The target is a glyoxylase-like metal-dependent hydrolase of the beta-lactamase superfamily II, from Actinomycetes, and the binder is an antibody Fv made of a VH and a VL domain.

Target sequence: MLHVASLDLVVAGDVIYNDVHQFLREAQGDGINAWLRAIDAVESLRPRLVVAGHKNKVLDDDARRTIRETREYLTTAATMLAEQTTALDFFNAMLQRFPDRLNPGALWGGATALYA

Starting design, the first working design: VH: EVQLQESGPSLVKPSQTLSLTCSVTGDSKNRGFWSWIRKFPGNKLEYMGYISNEEVTYYHPSLKSRISITRDTSKNQHYLQLSSVTTEDTATYYCANFSLSYWGEGTLVTVSA VL: DIVLTQSPATLSVTPGDSVSLSCRASQSVRKFLHWYQQKSHESPRLLIKYADRLESGIPSRFSGSGSGTDFTLSINSVETEDFGMYFCQQGSEFPLTFGGGTKLEIK

Computed backbone of the complex, before any changes:
Amino acid sequence: MLHVASLDLVVAGDVIYNDVHQFLREAQGDGINAWLRAIDAVESLRPRLVVAGHKNKVLDDDARRTIRETREYLTTAATMLAEQTTALDFFNAMLQRFPDRLNPGALWGGATALYA
Amino acid sequence: EVQLQESGPSLVKPSQTLSLTCSVTGDSKNRGFWSWIRKFPGNKLEYMGYISNEEVTYYHPSLKSRISITRDTSKNQHYLQLSSVTTEDTATYYCANFSLSYWGEGTLVTVSA
Amino acid sequence: DIVLTQSPATLSVTPGDSVSLSCRASQSVRKFLHWYQQKSHESPRLLIKYADRLESGIPSRFSGSGSGTDFTLSINSVETEDFGMYFCQQGSEFPLTFGGGTKLEIK
């Protein structure tokens, strides 16, 4: 994570996503909670702008929106992991909830890892 | 913005191996899953399987003994091999992304003596 | 394997007519049913995802409905460019399967 205080900017790498399906393979074990704590660390710097590691190029880099959406995806994923018994059911549930994010292949890759 | 293009021989003899290439452009694809689908004469579609960028595969159970899907990361290409073909393998072959929202143009492969 | 049965096999209509195409699954696929159009010499084109969600770039005259085992694709005021094959596809379980198709043709 790189903080450019003079610009109210954080370069967040893969901690923050911008309208892209999040790669949940890295969320195995306590990984979702660890990711949520990393988001809290980014938010604590009170940035106006966040450069995400994966982004929809037509959208802005607004920190409030991207932080909220990244967190929402993870909390939804945690709920679906508790409810869904197969990788395909998890994939469909998540894609139904987030139908327009880019790169659903990343979601499937995460699903197969989490249910392996 | 993703574009897919199939290529390979259009005629294959029985008992030989059908080999096709799918070339992917317009996406860096580090987390992609790439599917093969075929359409038989008479408009029957069959999902054949996929490969991930990490080389994880799925194969349709009826094809499992004859199918191999592989990839070359340096060329952004993936390949279908179907061994021991018969005339019943005559079809138009498509590659697509995992969610089947982007399809290649398709290539007709005829299996005949 | 989940079998998808489409009816009718062929539907002959005049441009301007409104039509409905049926897809019935051999077991529940919940909402994980998708619709494709394939015109002559073209690849399949995704129209509707998850039973009722219109794919970006698809005209609003297309709509989908259903859940479980019975699904409908509707076209309000068919246009000449709409003639071709229509397929349903289930994403509920592997192997992913397609219906046999409905041919929409000019009367």
């Amino acid at each position: 994570m790189l903080h450019v205080a003079s610009l109210d900017l954080v370069v967040a790498g893969d901690v923050i996503y911008n309208d892209v399906h999040q790669f949940l393979r890295e969320a195995q074990g306590d990984g979702i909670n660890a990711w949520l704590r990393a988001i809290d660390a980014v938010e604590s710097l009170r940035p106006r702008l966040v450069v995400a590691g994966h982004k929809n190029k037509v959208l802005d880099d607004d920190a409030r929106r991207t932080i909220r959406e990244t967190r929402e995806y993870l909390t939804t994923a945690a709920t679906m992991l508790a409810e869904q018994t197969t990788a395909l059911d998890f994939f469909n549930a998540m894609l139904q909830r987030f139908p327009d994010r880019l790169n659903p292949g990343a979601l499937w890759g995460g699903a197969t890892a989490l249910y392996a | 913005e993703v574009q897919l293009q199939e290529s390979g021989p259009s005629l294959v003899k029985p008992s030989q191996t059908l080999s096709l290439t799918c070339s992917v452009t317009g996406d860096s694809k580090n987390r992609g899953f790439w599917s093969w689908i075929r359409k038989f004469p008479g408009n029957k579609l069959e999902y054949m399987g996929y490969i991930s960028n990490e080389e994880v595969t799925y194969y349709h159970p009826s094809l499992k003994s004859r199918i191999s899907i592989t990839r070359d990361t340096s060329k952004n290409q993936h390949y279908l091999q179907l061994s021991s073909v018969t005339t019943e393998d005559t079809a138009t072959y498509y590659c697509a992304n995992f969610s089947l929202s982007y399809w290649g143009e398709g290539t007709l492969v005829t299996v005949s003596a | 394997d989940i079998v998808l049965t489409q009816s009718p096999a062929t539907l002959s209509v005049t441009p301007g007519d409104s039509v409905s195409l049926s897809c019935r699954a051999s077991q529940s696929v919940r909402k994980f049913l998708h619709w494709y159009q394939q015109k002559s010499h073209e690849s399949p084109r995704l129209l509707i995802k998850y039973a009722d969600r219109l794919e970006s770039g698809i005209p609003s005259r297309f709509s989908g409905s259903g859940s479980g085992t019975d699904f409908t694709l509707s076209i309000n005021s068919v246009e000449t460019e709409d003639f071709g094959m229509y397929f349903c596809q289930q994403g509920s379980e592997f192997p992913l399967t397609f219906g046999g198709g409905t041919k929409l043709e000019i009367k």

Every structure and every verdict below was computed, not measured at the bench, so the outcomes are predictions. Residues are numbered sequentially along each chain.

The first step combined two replacements, VH Phe98Trp and VL Tyr50Gly. Incorporating them was predicted to reduce affinity, and the working design stayed as it was. Phe98, in CDR-H3, had packed against the target's Phe91 and Trp108. Tyr50, in CDR-L2, had hydrogen-bonded to the target's Asn92 and packed on Asn92, Leu95 and Gln96. The variant had no reliable predicted placement, so its new contacts cannot be read. Glycine has no side chain to replace what Tyr50 supplied, which may account for part of the loss; the share due to Trp98 is unknown.

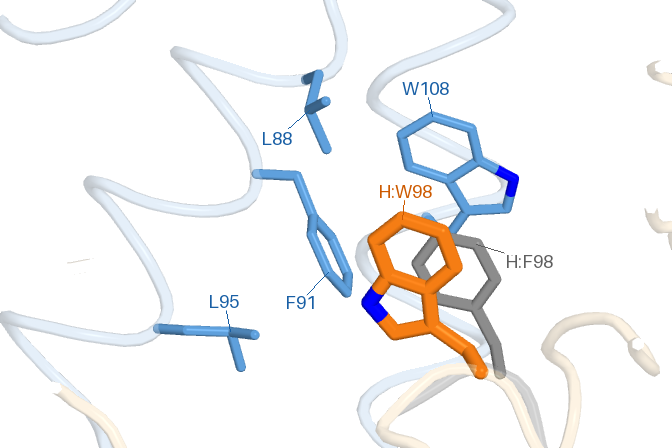
Close-up of VH Phe98Trp, with the old side chain in gray, the new one in orange and the target's Leu88, Phe91, Leu95 and Trp108 in blue. The close-ups each come from a single predicted structure, whose polar contacts are dashed; the text goes by what most predictions agree on, which may be fewer bonds.

The next step brought together VH Phe98Arg, VL Tyr50Trp and VL Ser92His. The triply changed form was predicted to grip the target far less tightly, and it was set aside. Arg98 took the place of the phenylalanine that sat against Phe91 and Trp108, and Trp50 replaced the tyrosine that bonded to Asn92. Ser92, in CDR-L3, had made only slight contact with the target's Leu88, Asp89 and Asn92. The model could not settle on a pose for the variant. A likely contributor is the charge of arginine, which suits a pocket lined by aromatic side chains poorly.

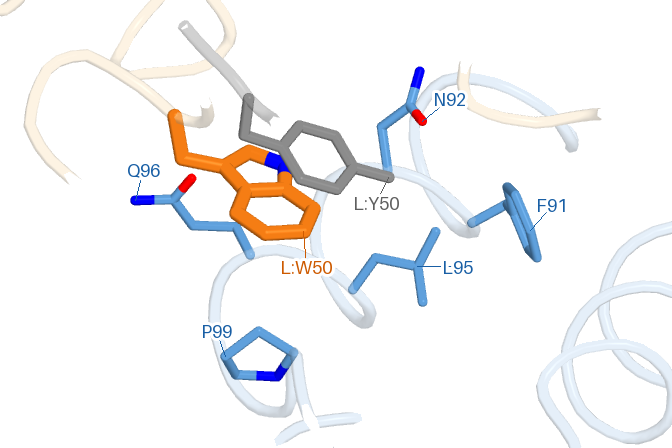
Close-up of VL Tyr50Trp with the target's Phe91, Asn92, Leu95, Gln96 and Pro99.

Four replacements followed in one step: VH Phe33Trp, VL Arg53Ser, VL Ser92Glu and VL Glu93Gly. The predicted binding verdict was strongly unfavorable, and none was kept. Phe33, in CDR-H1, had packed on the target's Gly105, Trp108 and Gly109, while Arg53, in CDR-L2, had lain against Pro99. Ser92 and Glu93 had touched the target only lightly. With no dependable pose for the variant, the damage cannot be divided among the four. One possibility is that tryptophan was too bulky for the space Phe33 had filled beside two glycines.

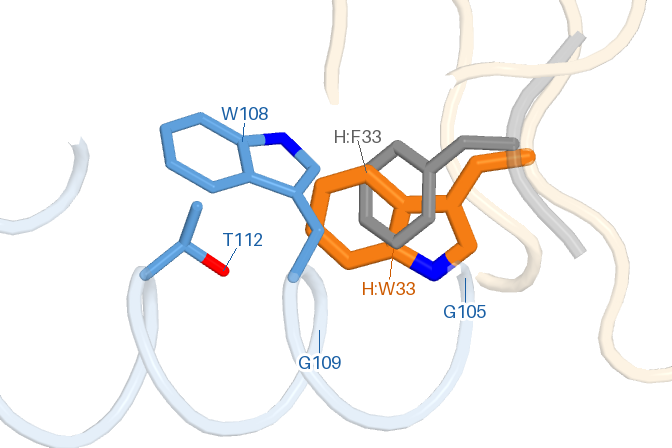
Close-up of VH Phe33Trp, laid onto the earlier design's pose, with the target's Gly105, Trp108, Gly109 and Thr112.

The fourth step paired VL Phe32Ser with VL Tyr50His. With both in place, the binder was expected to rank far below the working design, which was retained. Phe32, in CDR-L1, had packed on the target's Asn92, the same residue that Tyr50 held by a hydrogen bond and by packing. Both replacements therefore fell on one patch of the target, and the prediction gave no trustworthy placement afterward. Serine is small and polar and cannot offer the aromatic surface of phenylalanine, which probably weakened this patch.

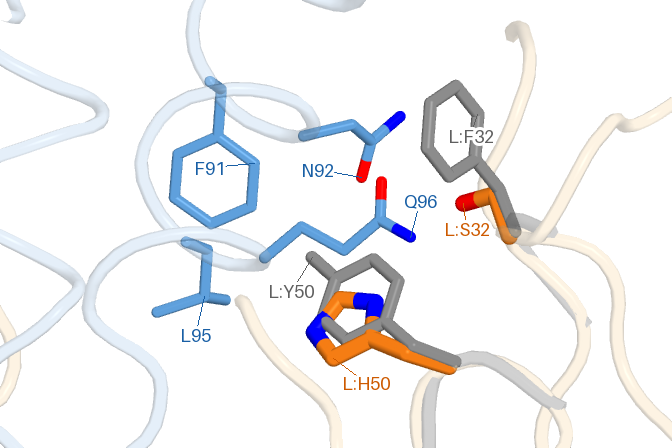
Close-up of VL Tyr50His and VL Phe32Ser, laid onto the earlier design's pose, with the target's Phe91, Asn92, Leu95 and Gln96.

Next came VH Ser99Ile together with VL Arg30His. After these replacements, the predicted affinity was about the same, so the working design did not change. Ser99, in CDR-H3, had packed on the target's Pro104; Ile99 kept that contact and added Phe91. Arg30, in CDR-L1, had formed a salt bridge with Asp89, whereas His30 held no lasting contact. The backbone hydrogen bond between VH Arg31 and the target's Ala106 also disappeared. The extra greasy surface of isoleucine may have offset the lost polar contacts.

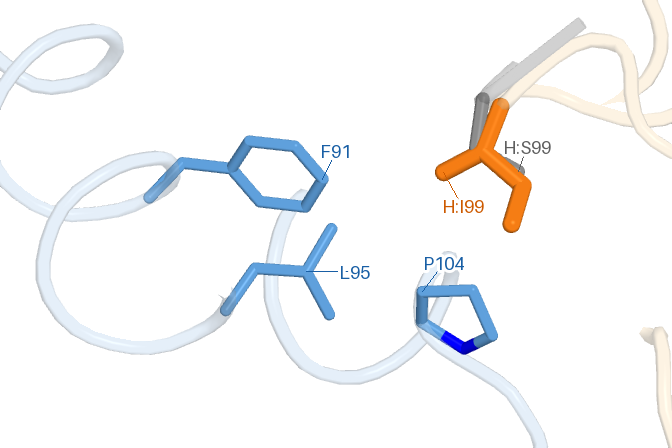
Close-up of VH Ser99Ile with the target's Phe91, Leu95 and Pro104.

VH Phe33Leu, VL Gly91Ala and VL Phe94Leu were then tried together. Incorporating all three was predicted to reduce affinity greatly, and the working design stood. Phe33 had packed on Gly105, Trp108 and Gly109. Gly91, in CDR-L3, had used its backbone to hydrogen-bond to Asn92, and its neighbor Phe94 had packed on Leu88 and Trp108. No confident arrangement of the variant emerged. Leucine lacks the aromatic ring that Phe94 set against Trp108, a plausible part of the loss, but the step cannot isolate it.

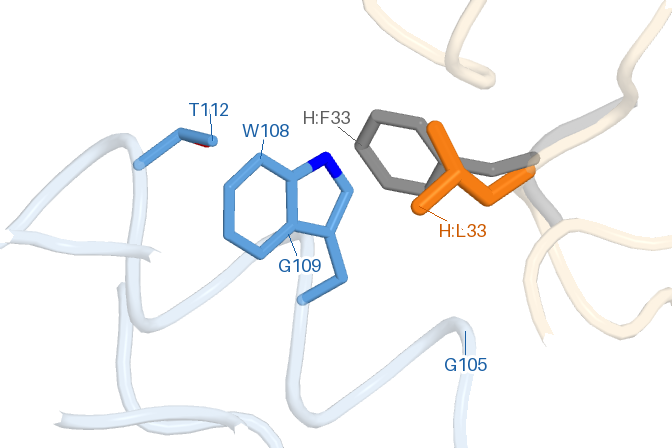
Close-up of VH Phe33Leu, laid onto the earlier design's pose, with the target's Gly105, Trp108, Gly109 and Thr112.

The seventh step joined VL Phe32Met and VL Arg53Tyr. This form of the binder was predicted to grip the target much less tightly, and neither replacement was carried forward. Phe32 had rested on Asn92 and Arg53 on Pro99, and the variant's own contacts could not be placed with any certainty. Methionine is hydrophobic and fairly large but not aromatic, so the ring at position 32 may matter more than greasiness alone. Tyr53 could equally have been at fault.

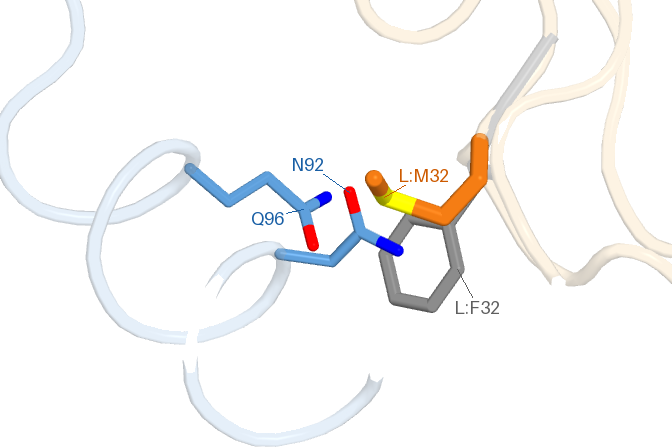
Close-up of VL Phe32Met, laid onto the earlier design's pose, with the target's Asn92 and Gln96.

Another pair was VH Tyr50Leu and VL Glu93Arg. The computed verdict on binding was heavily unfavorable, leaving the working design in place. VH Tyr50, in CDR-H2, had both hydrogen-bonded to the target's Trp108 and packed on it, while Glu93 had only grazed Leu88. The variant's pose was too uncertain to interpret. Leucine can pack but its side chain cannot hydrogen-bond, so the loss of that bond to Trp108 is a reasonable suspect.

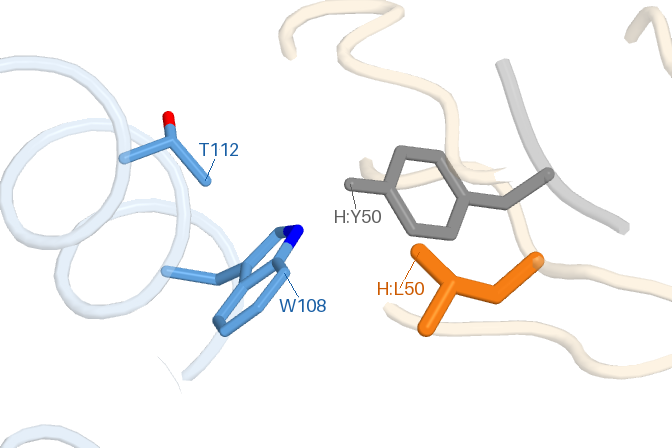
Close-up of VH Tyr50Leu with the target's Trp108 and Thr112.

The step after that held VH Arg31His, VL Phe32Arg and VL Ser92Arg. The binder carrying them was expected to rank far below the working design, and they were dropped. VH Arg31, in CDR-H1, had packed on the target's Phe23 and Ala106 and shared a backbone-to-backbone hydrogen bond with Ala106. Phe32 had packed on Asn92, and Ser92 had brushed Leu88, Asp89 and Asn92. Again there was no reliable pose. Exchanging an aromatic ring for a charged chain at VL position 32 probably hurt, though the other two changes cannot be cleared.

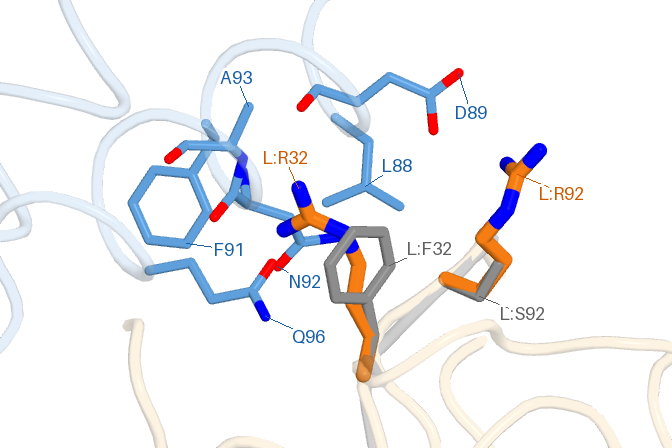
Close-up of VL Phe32Arg and VL Ser92Arg, laid onto the earlier design's pose, with the target's Leu88, Asp89, Phe91, Asn92, Ala93 and Gln96.

Two neighbors in CDR-H1 changed next, through VH Arg31Asn and VH Phe33Leu. After them, the predicted affinity was lower, and the working design remained. Arg31 had contacted Phe23 and Ala106, and Phe33 had covered Gly105, Trp108 and Gly109. The model offered no firm placement for Asn31 or Leu33. The contacts therefore do not explain the result beyond showing what was at stake, and they do not say which replacement mattered more.

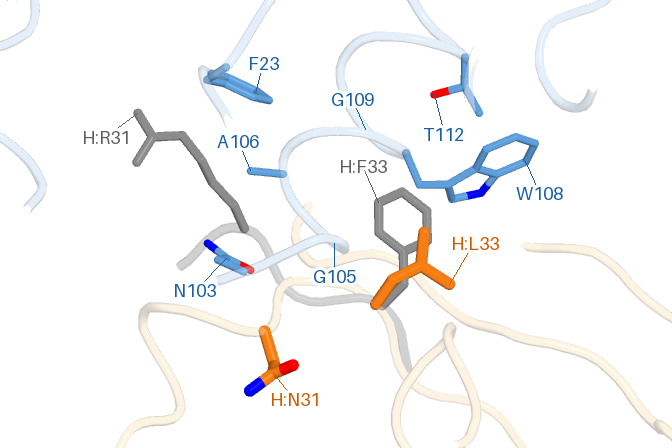
Close-up of VH Arg31Asn and VH Phe33Leu, laid onto the earlier design's pose, with the target's Phe23, Asn103, Gly105, Ala106, Trp108, Gly109 and Thr112.

The eleventh step combined VH Phe33Trp, VL Phe32Leu and VL Tyr50Gln. Incorporating the three was predicted to reduce affinity by a wide margin, and all were discarded. They touched the contacts of Phe33 with Gly105, Trp108 and Gly109, of Phe32 with Asn92, and of Tyr50 with Asn92, Leu95 and Gln96. No believable pose resulted. Glutamine can still hydrogen-bond but lacks an aromatic ring, so it could replace only part of what Tyr50 did.

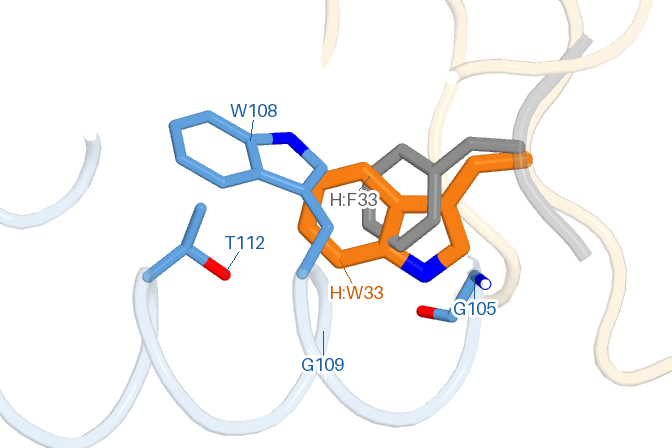
Close-up of VH Phe33Trp, laid onto the earlier design's pose, with the target's Gly105, Trp108, Gly109 and Thr112.

VH Asn53Asp, VH Phe98Val and VL Lys49Arg formed the following step. This form was predicted to grip the target more tightly, and it became the new working design with all three replacements. Val98 still packed on Phe91 and Trp108. Arg49, a framework residue, kept the hydrogen bond to the backbone of Pro99 and the salt bridge with Asp100, and also packed on Pro99. Position 53 made no steady contact before or after, but nearby VH Glu54 gained a salt bridge with the target's Arg25. That added charge pairing may have helped; no single replacement can claim the gain.

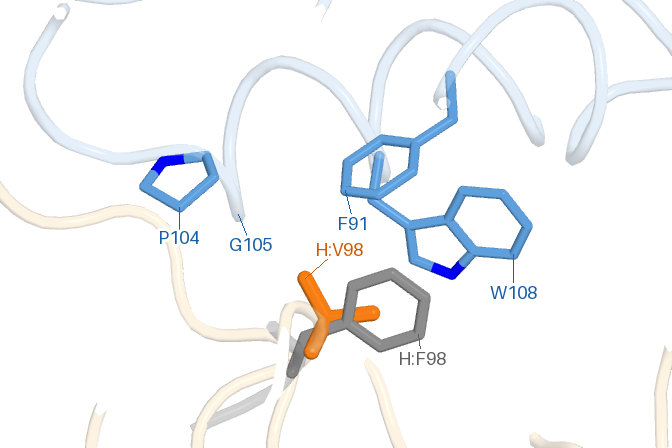
Close-up of VH Phe98Val with the target's Phe91, Pro104, Gly105 and Trp108.

On that design, VH Val98Tyr and VL Gly91Leu were tried. The predicted verdict was unfavorable, so Val98 and Gly91 stayed. Tyr98 packed on Phe91, Leu95 and Pro104 but no longer on Trp108, while Leu91 preserved the backbone hydrogen bond to Asn92. The whole pose shifted. VH Lys29 gained packing on Leu102 and Phe33 on Phe91, but VH Arg31 lost Phe23, VH Ser99 lost Pro104 and VL Tyr50 lost Leu95. The larger side chains may have forced this rearrangement, with the new contacts failing to repay the old.

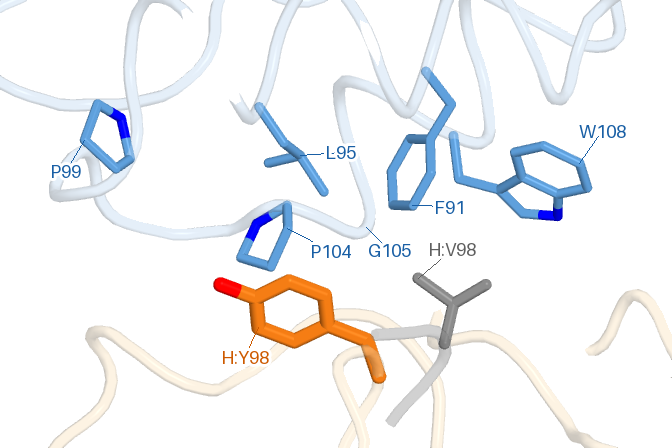
Close-up of VH Val98Tyr with the target's Phe91, Leu95, Pro99, Pro104, Gly105 and Trp108.

The next pair was VH Ser99Thr and VL Gly91Ala. With both, the binder was expected to rank above the working design, and it took over that role. Thr99 kept the packing on Pro104 and added Phe91, while Ala91 held the same backbone hydrogen bond to Asn92 that glycine had made. Threonine's additional methyl group offers a little more nonpolar surface, which fits the new contact with Phe91. Alanine was at least tolerated here, although it had also been part of an earlier losing group.

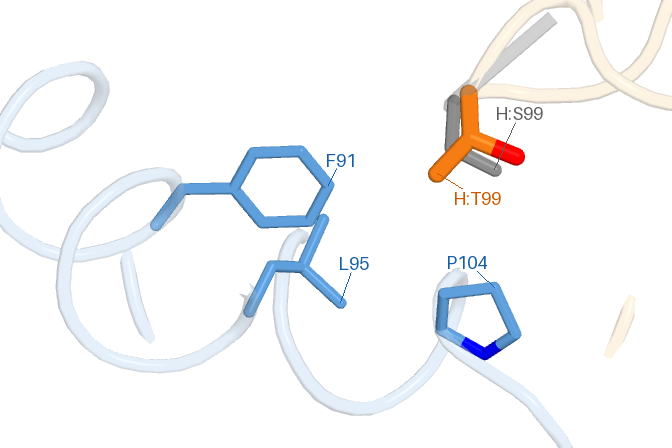
Close-up of VH Ser99Thr with the target's Phe91, Leu95 and Pro104.

VH Lys29Leu and VL Phe32Tyr followed. After these replacements, the predicted affinity was higher, and both were carried forward. Lys29, in CDR-H1, had made no steady contact; Leu29 gained a hydrogen bond from its backbone to the target's Asn103. Tyr32 packed on Asn92 and Gln96 just as Phe32 had. Tyrosine retains the aromatic ring, which probably explains why this patch survived the change, but the source of the improvement remains shared between the two positions.

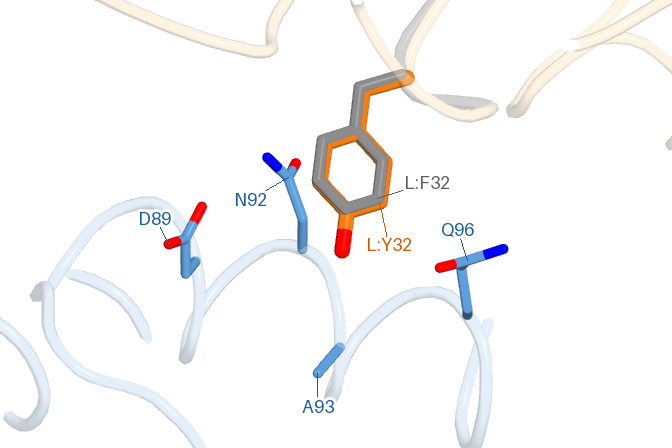
Close-up of VL Phe32Tyr with the target's Asp89, Asn92, Ala93 and Gln96.

The sixteenth step gathered four VH replacements: Arg31Leu, Phe33Val, Val98Phe and Ser101Asp. This form was predicted to grip the target more tightly, and all four entered the working design. Leu31 made only slight contacts, with Asn103, Gly105 and Ala106, where Arg31 had lightly met Asn103. Val33 packed on Gly105 as well as Trp108, and Phe98 packed on Phe91 and Trp108 but gave up Pro104. Position 101 had no steady contact either way. Elsewhere, the Leu29 backbone bond to Asn103, the packing of VL Tyr32 on Gln96 and the bond from VL Arg49 to the backbone of Pro99 were lost. The return of an aromatic ring between Phe91 and Trp108 may have outweighed those losses, but the contacts do not settle it.

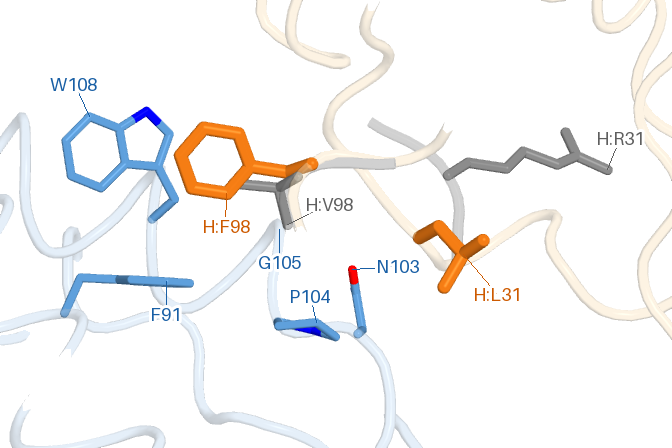
Close-up of VH Val98Phe and VH Arg31Leu with the target's Phe91, Asn103, Pro104, Gly105 and Trp108.

That was the last step, and its product was the best design overall, predicted to bind far better than the starting one.

Final design: VH: EVQLQESGPSLVKPSQTLSLTCSVTGDSLNLGVWSWIRKFPGNKLEYMGYISDEEVTYYHPSLKSRISITRDTSKNQHYLQLSSVTTEDTATYYCANFTLDYWGEGTLVTVSA VL: DIVLTQSPATLSVTPGDSVSLSCRASQSVRKYLHWYQQKSHESPRLLIRYADRLESGIPSRFSGSGSGTDFTLSINSVETEDFGMYFCQQASEFPLTFGGGTKLEIK

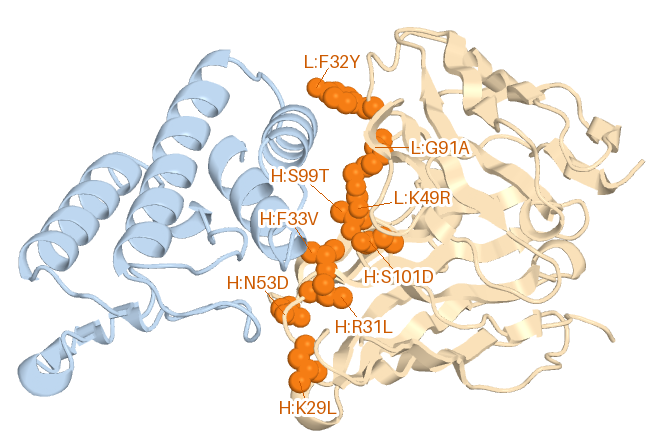
The whole final complex, with the target in pale blue, the binder in pale orange and the side chains that differ from the start shown as orange spheres.

Taken together, the predictions favor a binder that closes around the target's Phe91, Asn92 and Trp108. Because every step mixed replacements, these lessons are tendencies, not proofs. VH position 98 wants an uncharged, nonpolar side chain that reaches both Phe91 and Trp108: phenylalanine and valine appeared in favored designs, while tryptophan, tyrosine and arginine appeared only in losing ones. VH position 33 is less clear. Valine sat in the best design, but tryptophan and leucine always came with losses, so hydrophobicity alone is not enough. At VH position 50, tyrosine is worth keeping for its packing and hydrogen bond to Trp108. At VH position 99, a small side chain with some nonpolar surface, such as threonine, can meet Phe91 and Pro104.

On the VL side, position 32 favors an aromatic ring against Asn92, since only phenylalanine and tyrosine featured in favored designs. Tyr50 should stay: glycine, tryptophan, histidine and glutamine all came with losses. Position 91 should remain small, as glycine or alanine, with its backbone free to bond to Asn92. Phe94 and Arg53 are best left alone, the first for Leu88 and Trp108, the second for Pro99 and the backbone of Gln96. Arg30 offers a salt bridge to Asp89, though losing it was roughly neutral when Ser99Ile came along. What to avoid is charge in the aromatic pocket, loss of the ring at VL position 32, and casual changes at VL positions 92 and 93, which appeared only in losing groups, although their own share of the blame was never isolated.